# Fitting a nanobody to thymidine kinase

The surface covered by this nanobody, on a thymidine kinase from Alphaproteobacteria, consisted of largely hydrophobic strand residues bordered by charged loop and helix residues. All structures and binding outcomes described here came from computational prediction, not from measurement.

Target sequence: MRGSLEVIAGPMFAGKTSALLKKAREFKDEMVLIKPSFDTRYGICEIKTHDGVAAAAFNLSNTDEILASEAIGKAKAVFFDEIQFFTEPYFGGDIVACIKTLMDRGISIVCCGLDMNWKGEAFEIVSKLKAFADCNTMLKSRCAVCNEPAIYSHKRTGQGASIELGAEELYEPRCAKHFPYSPVYEAVNSSQDEEQGDLFDV

Starting nanobody: DVQLVESGGGLVQPGGSLRLSCAASESISNFLSVAWYRQGPGEQRELVAVISLDLNIGYADSVKGRFTISRDNAKNMVYLLMSNLRPEDTAVYYCNRLLSSPWGQGTQVTVSS

A model of the two together, with the target as the first chain:
Amino acid sequence: MRGSLEVIAGPMFAGKTSALLKKAREFKDEMVLIKPSFDTRYGICEIKTHDGVAAAAFNLSNTDEILASEAIGKAKAVFFDEIQFFTEPYFGGDIVACIKTLMDRGISIVCCGLDMNWKGEAFEIVSKLKAFADCNTMLKSRCAVCNEPAIYSHKRTGQGASIELGAEELYEPRCAKHFPYSPVYEAVNSSQDEEQGDLFDV
Amino acid sequence: DVQLVESGGGLVQPGGSLRLSCAASESISNFLSVAWYRQGPGEQRELVAVISLDLNIGYADSVKGRFTISRDNAKNMVYLLMSNLRPEDTAVYYCNRLLSSPWGQGTQVTVSS
Repeated sequence: MRGSLEVIAGPMFAGKTSALLKKAREFKDEMVLIKPSFDTRYGICEIKTHDGVAAAAFNLSNTDEILASEAIGKAKAVFFDEIQFFTEPYFGGDIVACIKTLMDRGISIVCCGLDMNWKGEAFEIVSKLKAFADCNTMLKSRCAVCNEPAIYSHKRTGQGASIELGAEELYEPRCAKHFPYSPVYEAVNSSQDEEQGDLFDV
Repeated sequence: DVQLVESGGGLVQPGGSLRLSCAASESISNFLSVAWYRQGPGEQRELVAVISLDLNIGYADSVKGRFTISRDNAKNMVYLLMSNLRPEDTAVYYCNRLLSSPWGQGTQVTVSS
């Protein structure tokens, strides 16, 4: 029987990793958790949960390592954290095709990651996975400015590469009204010329 | 229901060595990952080392270079060799399959300064 695919997407600070790990705990020791690593080809990243139980994630560098793994081959489910990073220069091979192959082997897949970069541009990998996923979950955070639901990851410096590892302290969640690359932001912040519309409610 | 029993703890001087053992009630050749955790007084349980079925190994930064995890599938044992022990390594040590419950009794390691 073909495995299922769930994609958990959203901005930074939306609780994506916590949601991923909550699902991983349901599989207990019948799952493998994979996280990209840029420091080593071997090793396991520590992931702490709310209840204090740390999880381990495998650092894999390419699709061949995934497909050759005995642990993954015996798993009922494979969990990918930070799926947007499974591309060059951080990861070799076509992760989307790899996920389809694992599903054809009867392995269920849960991925989480950013759907957009800090400029509001879609990550292609996430878009491709969402297109054939059996379940798409969109998580939201709270806007750092107004506390309304937020779907954007704003980089406070406004500079740098579109995809960067670490430095979460440089980011904060924003709603469309408070995200500089949103069309809504431009409309709200140019509304000085359009404030006449607000006077109708007197 | 798989049971994992820790042993090999004790009192040791700083710079000393201990080998902890984790005995499984079932064959470990199908365990995807087995890990050692530790919990100091008033602390949260933290991951110390993990070894996968593919023999991929990970260590917490605080023990890297000093601790060695290994598995012996024929004996149904997982080991943690601890070298150059420090007072900060004092804790109850647990082994478990990743994200599994319940926890065993653990084995106490005390590094006296």

Each design added one mutation to the template, meaning the best nanobody so far. Target residues are labelled as such, and all others belong to the nanobody, whose binding loops are CDR1, CDR2 and CDR3.

## CDR3 near target D29 and M31

On a quick pass, R97Q was predicted to hurt binding badly. In CDR3, R97 had rested against target D29 and formed a salt bridge with it. Glutamine is polar but uncharged, and the mutant could not be placed reliably on the target, which suggested that the charge pair mattered.

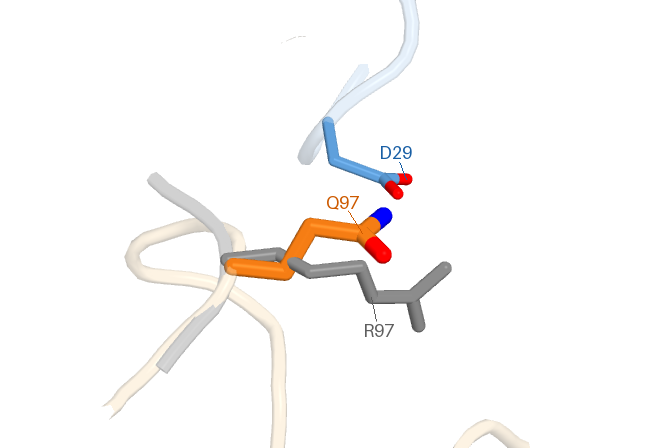
R97Q laid onto the template's pose near target D29, with the old side chain gray, the new one orange and the target blue. In every panel, a dashed line is a polar contact in that particular model; only those that persist from model to model count as bonds in the text.

With L99V in place, modelled binding was far weaker than for the template. L99, also in CDR3, had touched target M31 and A55. Valine is shorter and branches closer to the backbone, but no dependable complex emerged to show whether either difference was responsible.

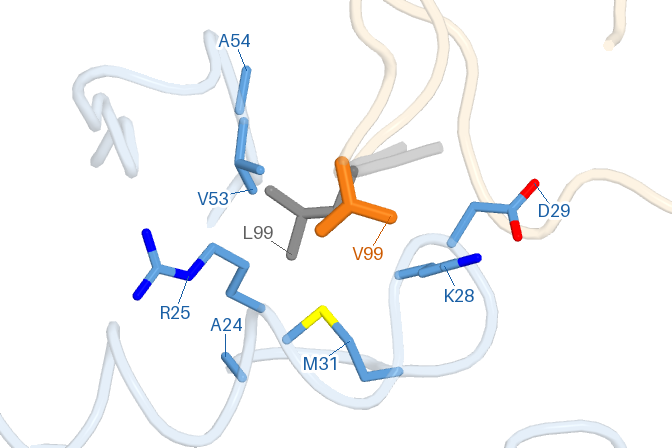
L99V with target residues including K28, M31 and V53.

## CDR2 near target F58 and L60

In our computational screen, N56R was predicted to strengthen binding. N56 in CDR2 had made no lasting contact, whereas arginine lay against target F58 and L60 and formed a salt bridge with target E65. Its long, charge-tipped chain probably repaid the loss of packing between D54 and target E70. N56R joined the template.

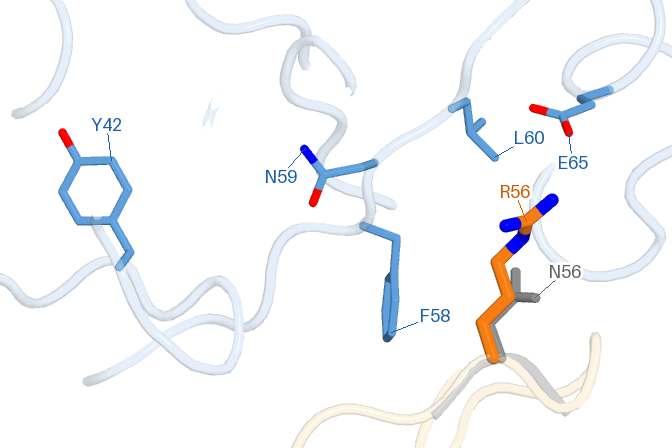
N56R with target residues including F58, L60 and E65.

## CDR1 and CDR3 around target K28 to M31

L99N seemed, by prediction, to help binding. Leucine had contacted target K28, M31 and A55, and asparagine kept only target K28. Elsewhere, I57 gained backbone hydrogen bonds to target G43 and I44, and R56 reached target G43, while V50 left target A56 and R56 lost its bridge to target E65. The benefit may therefore have come from a reseating of CDR2. L99N was carried forward with N56R.

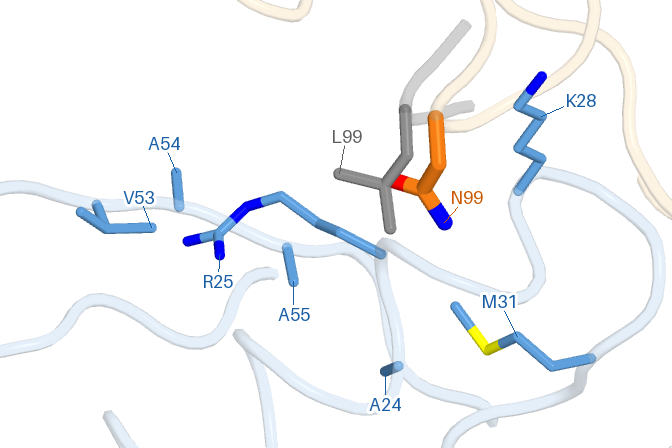
L99N with target residues including K28, M31 and A55.

With L32W, predicted binding fell far below the template's. L32 in CDR1 had nestled among target E30, M31, A71, K74 and A75. Tryptophan's double ring was probably too large for that space, although the mutant gave no trustworthy arrangement to inspect.

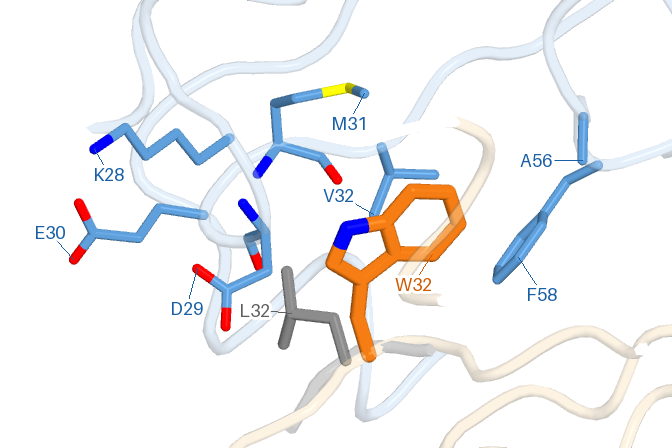
L32W with target residues including E30, M31 and V32.

The screen predicted that N99Y would leave binding about the same. Tyrosine kept the contact with target K28, added target M31 and A55, and hydrogen-bonded to the backbone of target A56. These extra contacts brought no evident advantage, so the template retained asparagine.

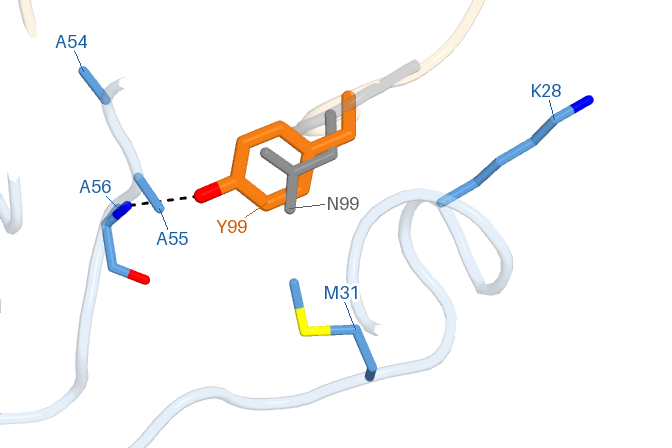
N99Y with target residues including K28, M31, A55 and A56.

A quick look at L98H gave a prediction of much poorer binding. L98 in CDR3 had leaned on target A56, and the mutant had no well-defined placement. An alanine methyl group offers no hydrogen-bond partner, so it plausibly suited leucine better than histidine's polar ring.

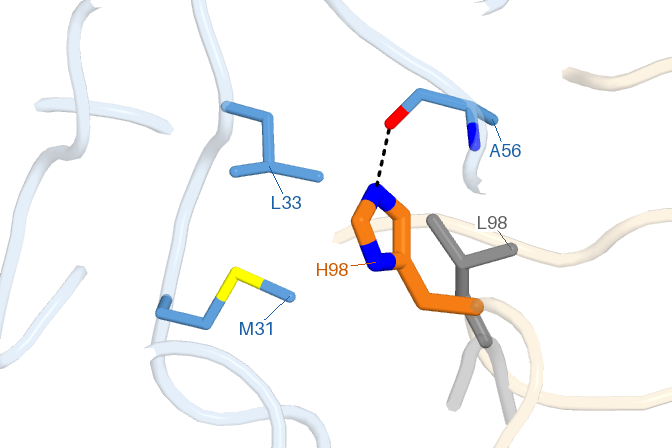
L98H with target M31, L33 and A56.

Once L32N was in place, binding was expected to be weaker than for the template. Asparagine touched target A71 and hydrogen-bonded to its backbone, but gave up leucine's contacts with target E30, M31, K74 and A75. The new bond apparently could not replace broad nonpolar packing.

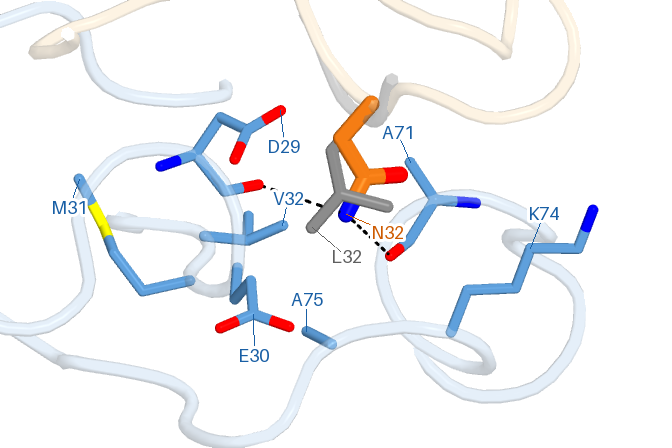
L32N with target residues including M31, A71, K74 and A75.

In the screen, S100L was predicted to weaken binding greatly. S100 in CDR3 had only grazed target K28 and D29. Leucine pressed against both, and N99 lost its contact with target K28. L47 gained contact with target E46 and R56 regained its bridge to target E65, but crowding at the charged loop may have outweighed these additions.

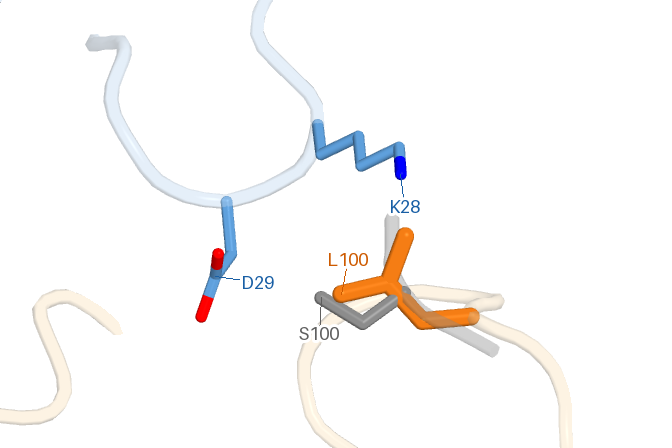
S100L with target K28 and D29.

## CDR2 along target Y42 to I44

R56I appeared in the prediction to hurt binding severely. Arginine had lain along target G43, I44, F58 and L60 and hydrogen-bonded to the backbone of target N59. Isoleucine touched target Y42, G43, I44 and F58, but its side chain could donate no hydrogen bond. I57 also lost its bond to target G43, D54 its packing with target A71, and Y59 its contact with target Y42. Arginine probably helped seat the whole loop.

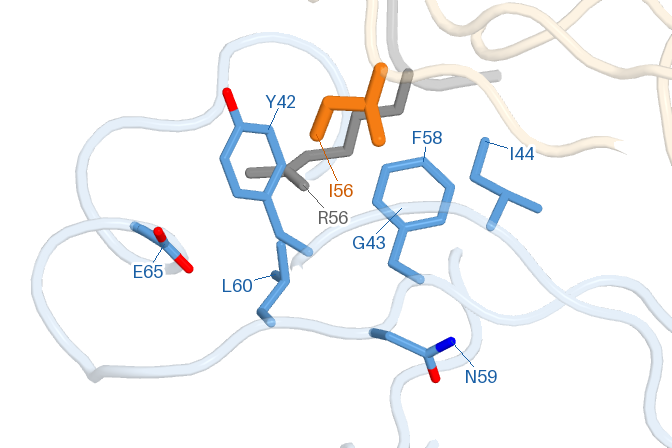
R56I with target residues including Y42, G43, I44, F58 and N59.

## CDR3 beside target K28 and D29

With N99F in place, computed binding was weaker than for the template. Phenylalanine extended beyond target K28 to target A24, R25, M31 and A55. V50 regained target A56 and R56 its bridge to target E65, but R56 lost its links to target G43 and N59, and I57 its bond to target G43. This partly reversed the CDR2 changes seen with L99N, which may explain the decline.

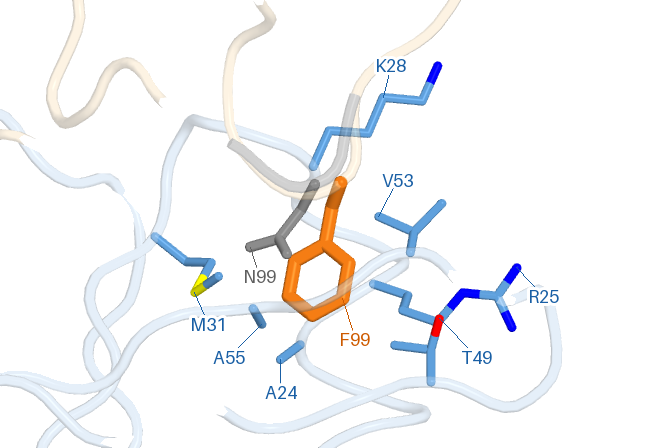
N99F with target residues including A24, R25, K28, M31 and A55.

Our screen predicted a large loss of binding for R97Y. Tyrosine could not reproduce arginine's salt bridge to target D29, and no convincing complex was found. Together with R97Q, this pointed to a need for positive charge that neither polarity nor bulk could meet.

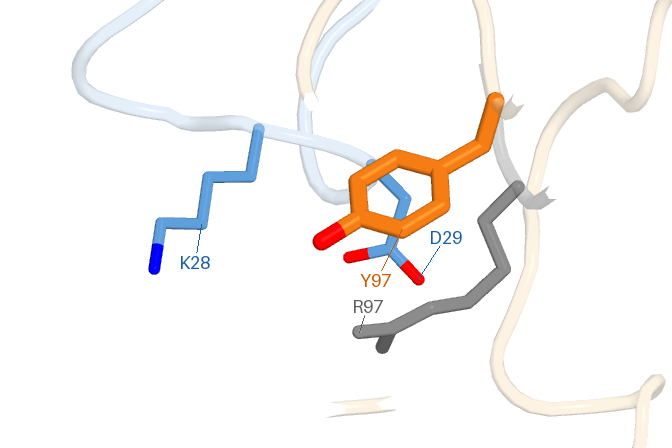
R97Y with target K28 and D29.

## CDR2 between target F58 and A71

On a quick pass, S52D was predicted to hurt binding sharply. S52 in CDR2 had sat against target F58, and aspartate touched both that ring and target A71. D54 shifted its packing from target A71 to target E70, L53 lost target K74, and R56 lost target G43. A charge on this nonpolar patch was probably costly and unsettled its neighbours.

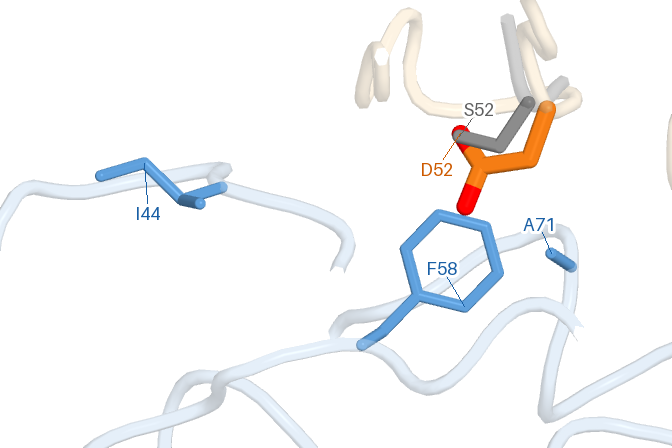
S52D with target I44, F58 and A71.

With S52L, modelled binding was far weaker than the template's. Leucine would ordinarily suit an aromatic partner such as target F58, yet the mutant found no reliable position. Since both charged and hydrophobic replacements fared poorly, serine's small size was the likely advantage.

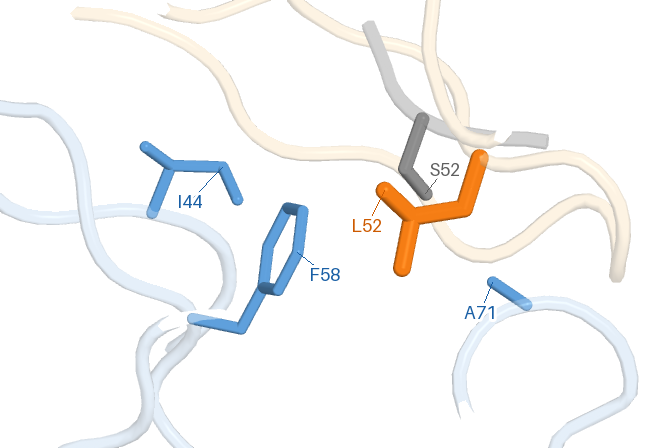
S52L with target I44, F58 and A71.

## Around target K28, G43 and F58

N99Q was predicted in the screen to weaken binding greatly. Glutamine, just one methylene longer, lost asparagine's contact with target K28 and found no stable substitute, although R56 again paired with target E65. The contacts did not explain so large an effect.

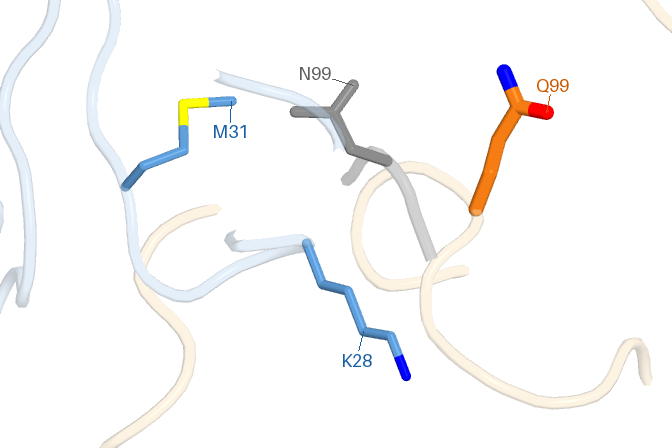
N99Q with target K28 and M31.

I57N seemed roughly neutral for predicted binding, and the template stayed as it was. Both residues at this CDR2 position hydrogen-bonded to target G43 and I44, backbone to backbone. Such bonds use no side-chain atoms, which probably explained the tolerance.

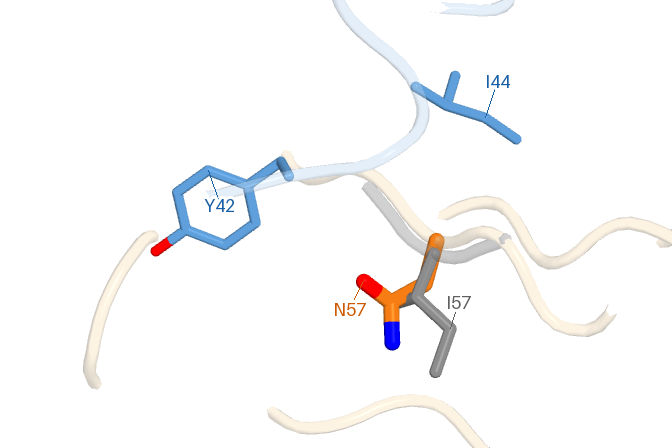
I57N with target Y42 and I44.

With S100R in place, expected binding was much weaker than for the template. Where serine had scarcely reached target K28 and D29, arginine lay against both, forming a salt bridge with the aspartate but bringing positive charge close to the lysine. As with S100L, N99 lost target K28 while R56 regained target E65, so bulk may have been the shared problem.

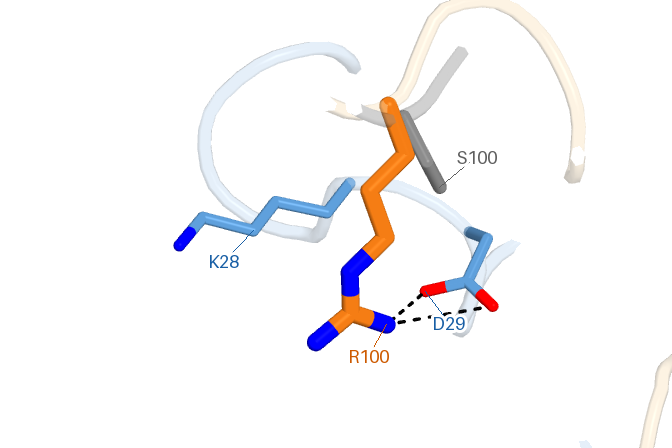
S100R with target K28 and D29.

In our screen, S33G was predicted to weaken binding. S33 in CDR1 had brushed target F58, whereas glycine made no persistent contact. N99 gained target M31, but R56 lost its links to target G43 and N59, and I57 its bond to target G43. Glycine's flexibility may have loosened the support for CDR2.

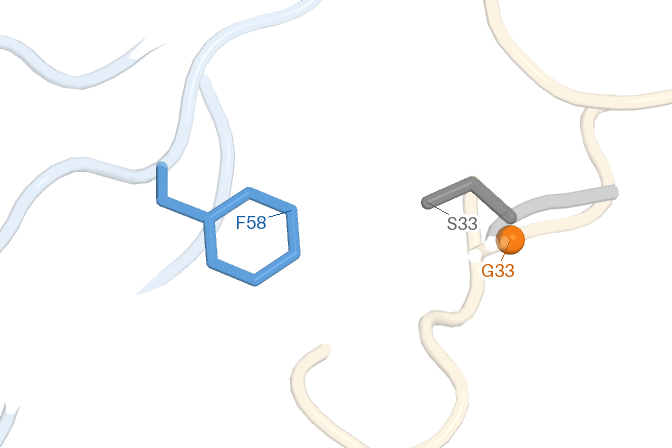
S33G with target F58.

## The interface as a whole

The best design combined N56R and L99N. It was predicted to bind far better than the starting nanobody, with moderate confidence in the modelled interface.

Its sequence: DVQLVESGGGLVQPGGSLRLSCAASESISNFLSVAWYRQGPGEQRELVAVISLDLRIGYADSVKGRFTISRDNAKNMVYLLMSNLRPEDTAVYYCNRLNSSPWGQGTQVTVSS

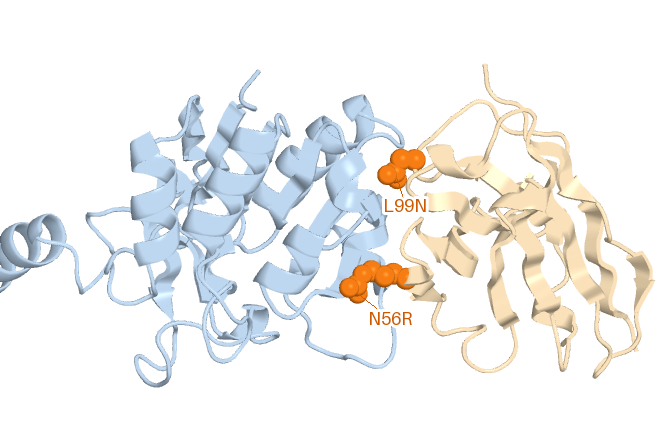
The whole final complex, with the target pale blue, the nanobody pale orange and the side chains from N56R and L99N as orange spheres.

The predictions favored medium-sized hydrophobic side chains at L32, between target M31 and the helix bearing target A71, and at L98, against target A56. They also favored a positive R97 opposite target D29 and a long, hydrogen-bonding R56 along target F58 to L60. L53 and D54 met the target around A71 but were never varied.

Position 57 contributed through its backbone and accepted either side chain tried. Every design that lost its bond to target G43 fared worse, and restoring the salt bridge to target E65 never yielded an improvement. At position 99, asparagine and tyrosine did best, but their close relatives glutamine and phenylalanine did worse, so no simple rule of size or polarity applied.

Finally, the predictions favored keeping the small serines at positions 33, 52 and 100. They argued against bulk at 52 or 100, negative charge at 52, glycine at 33, a very large residue at 32, polar replacements at 32 or 98, and removal of the arginine at 56 or 97.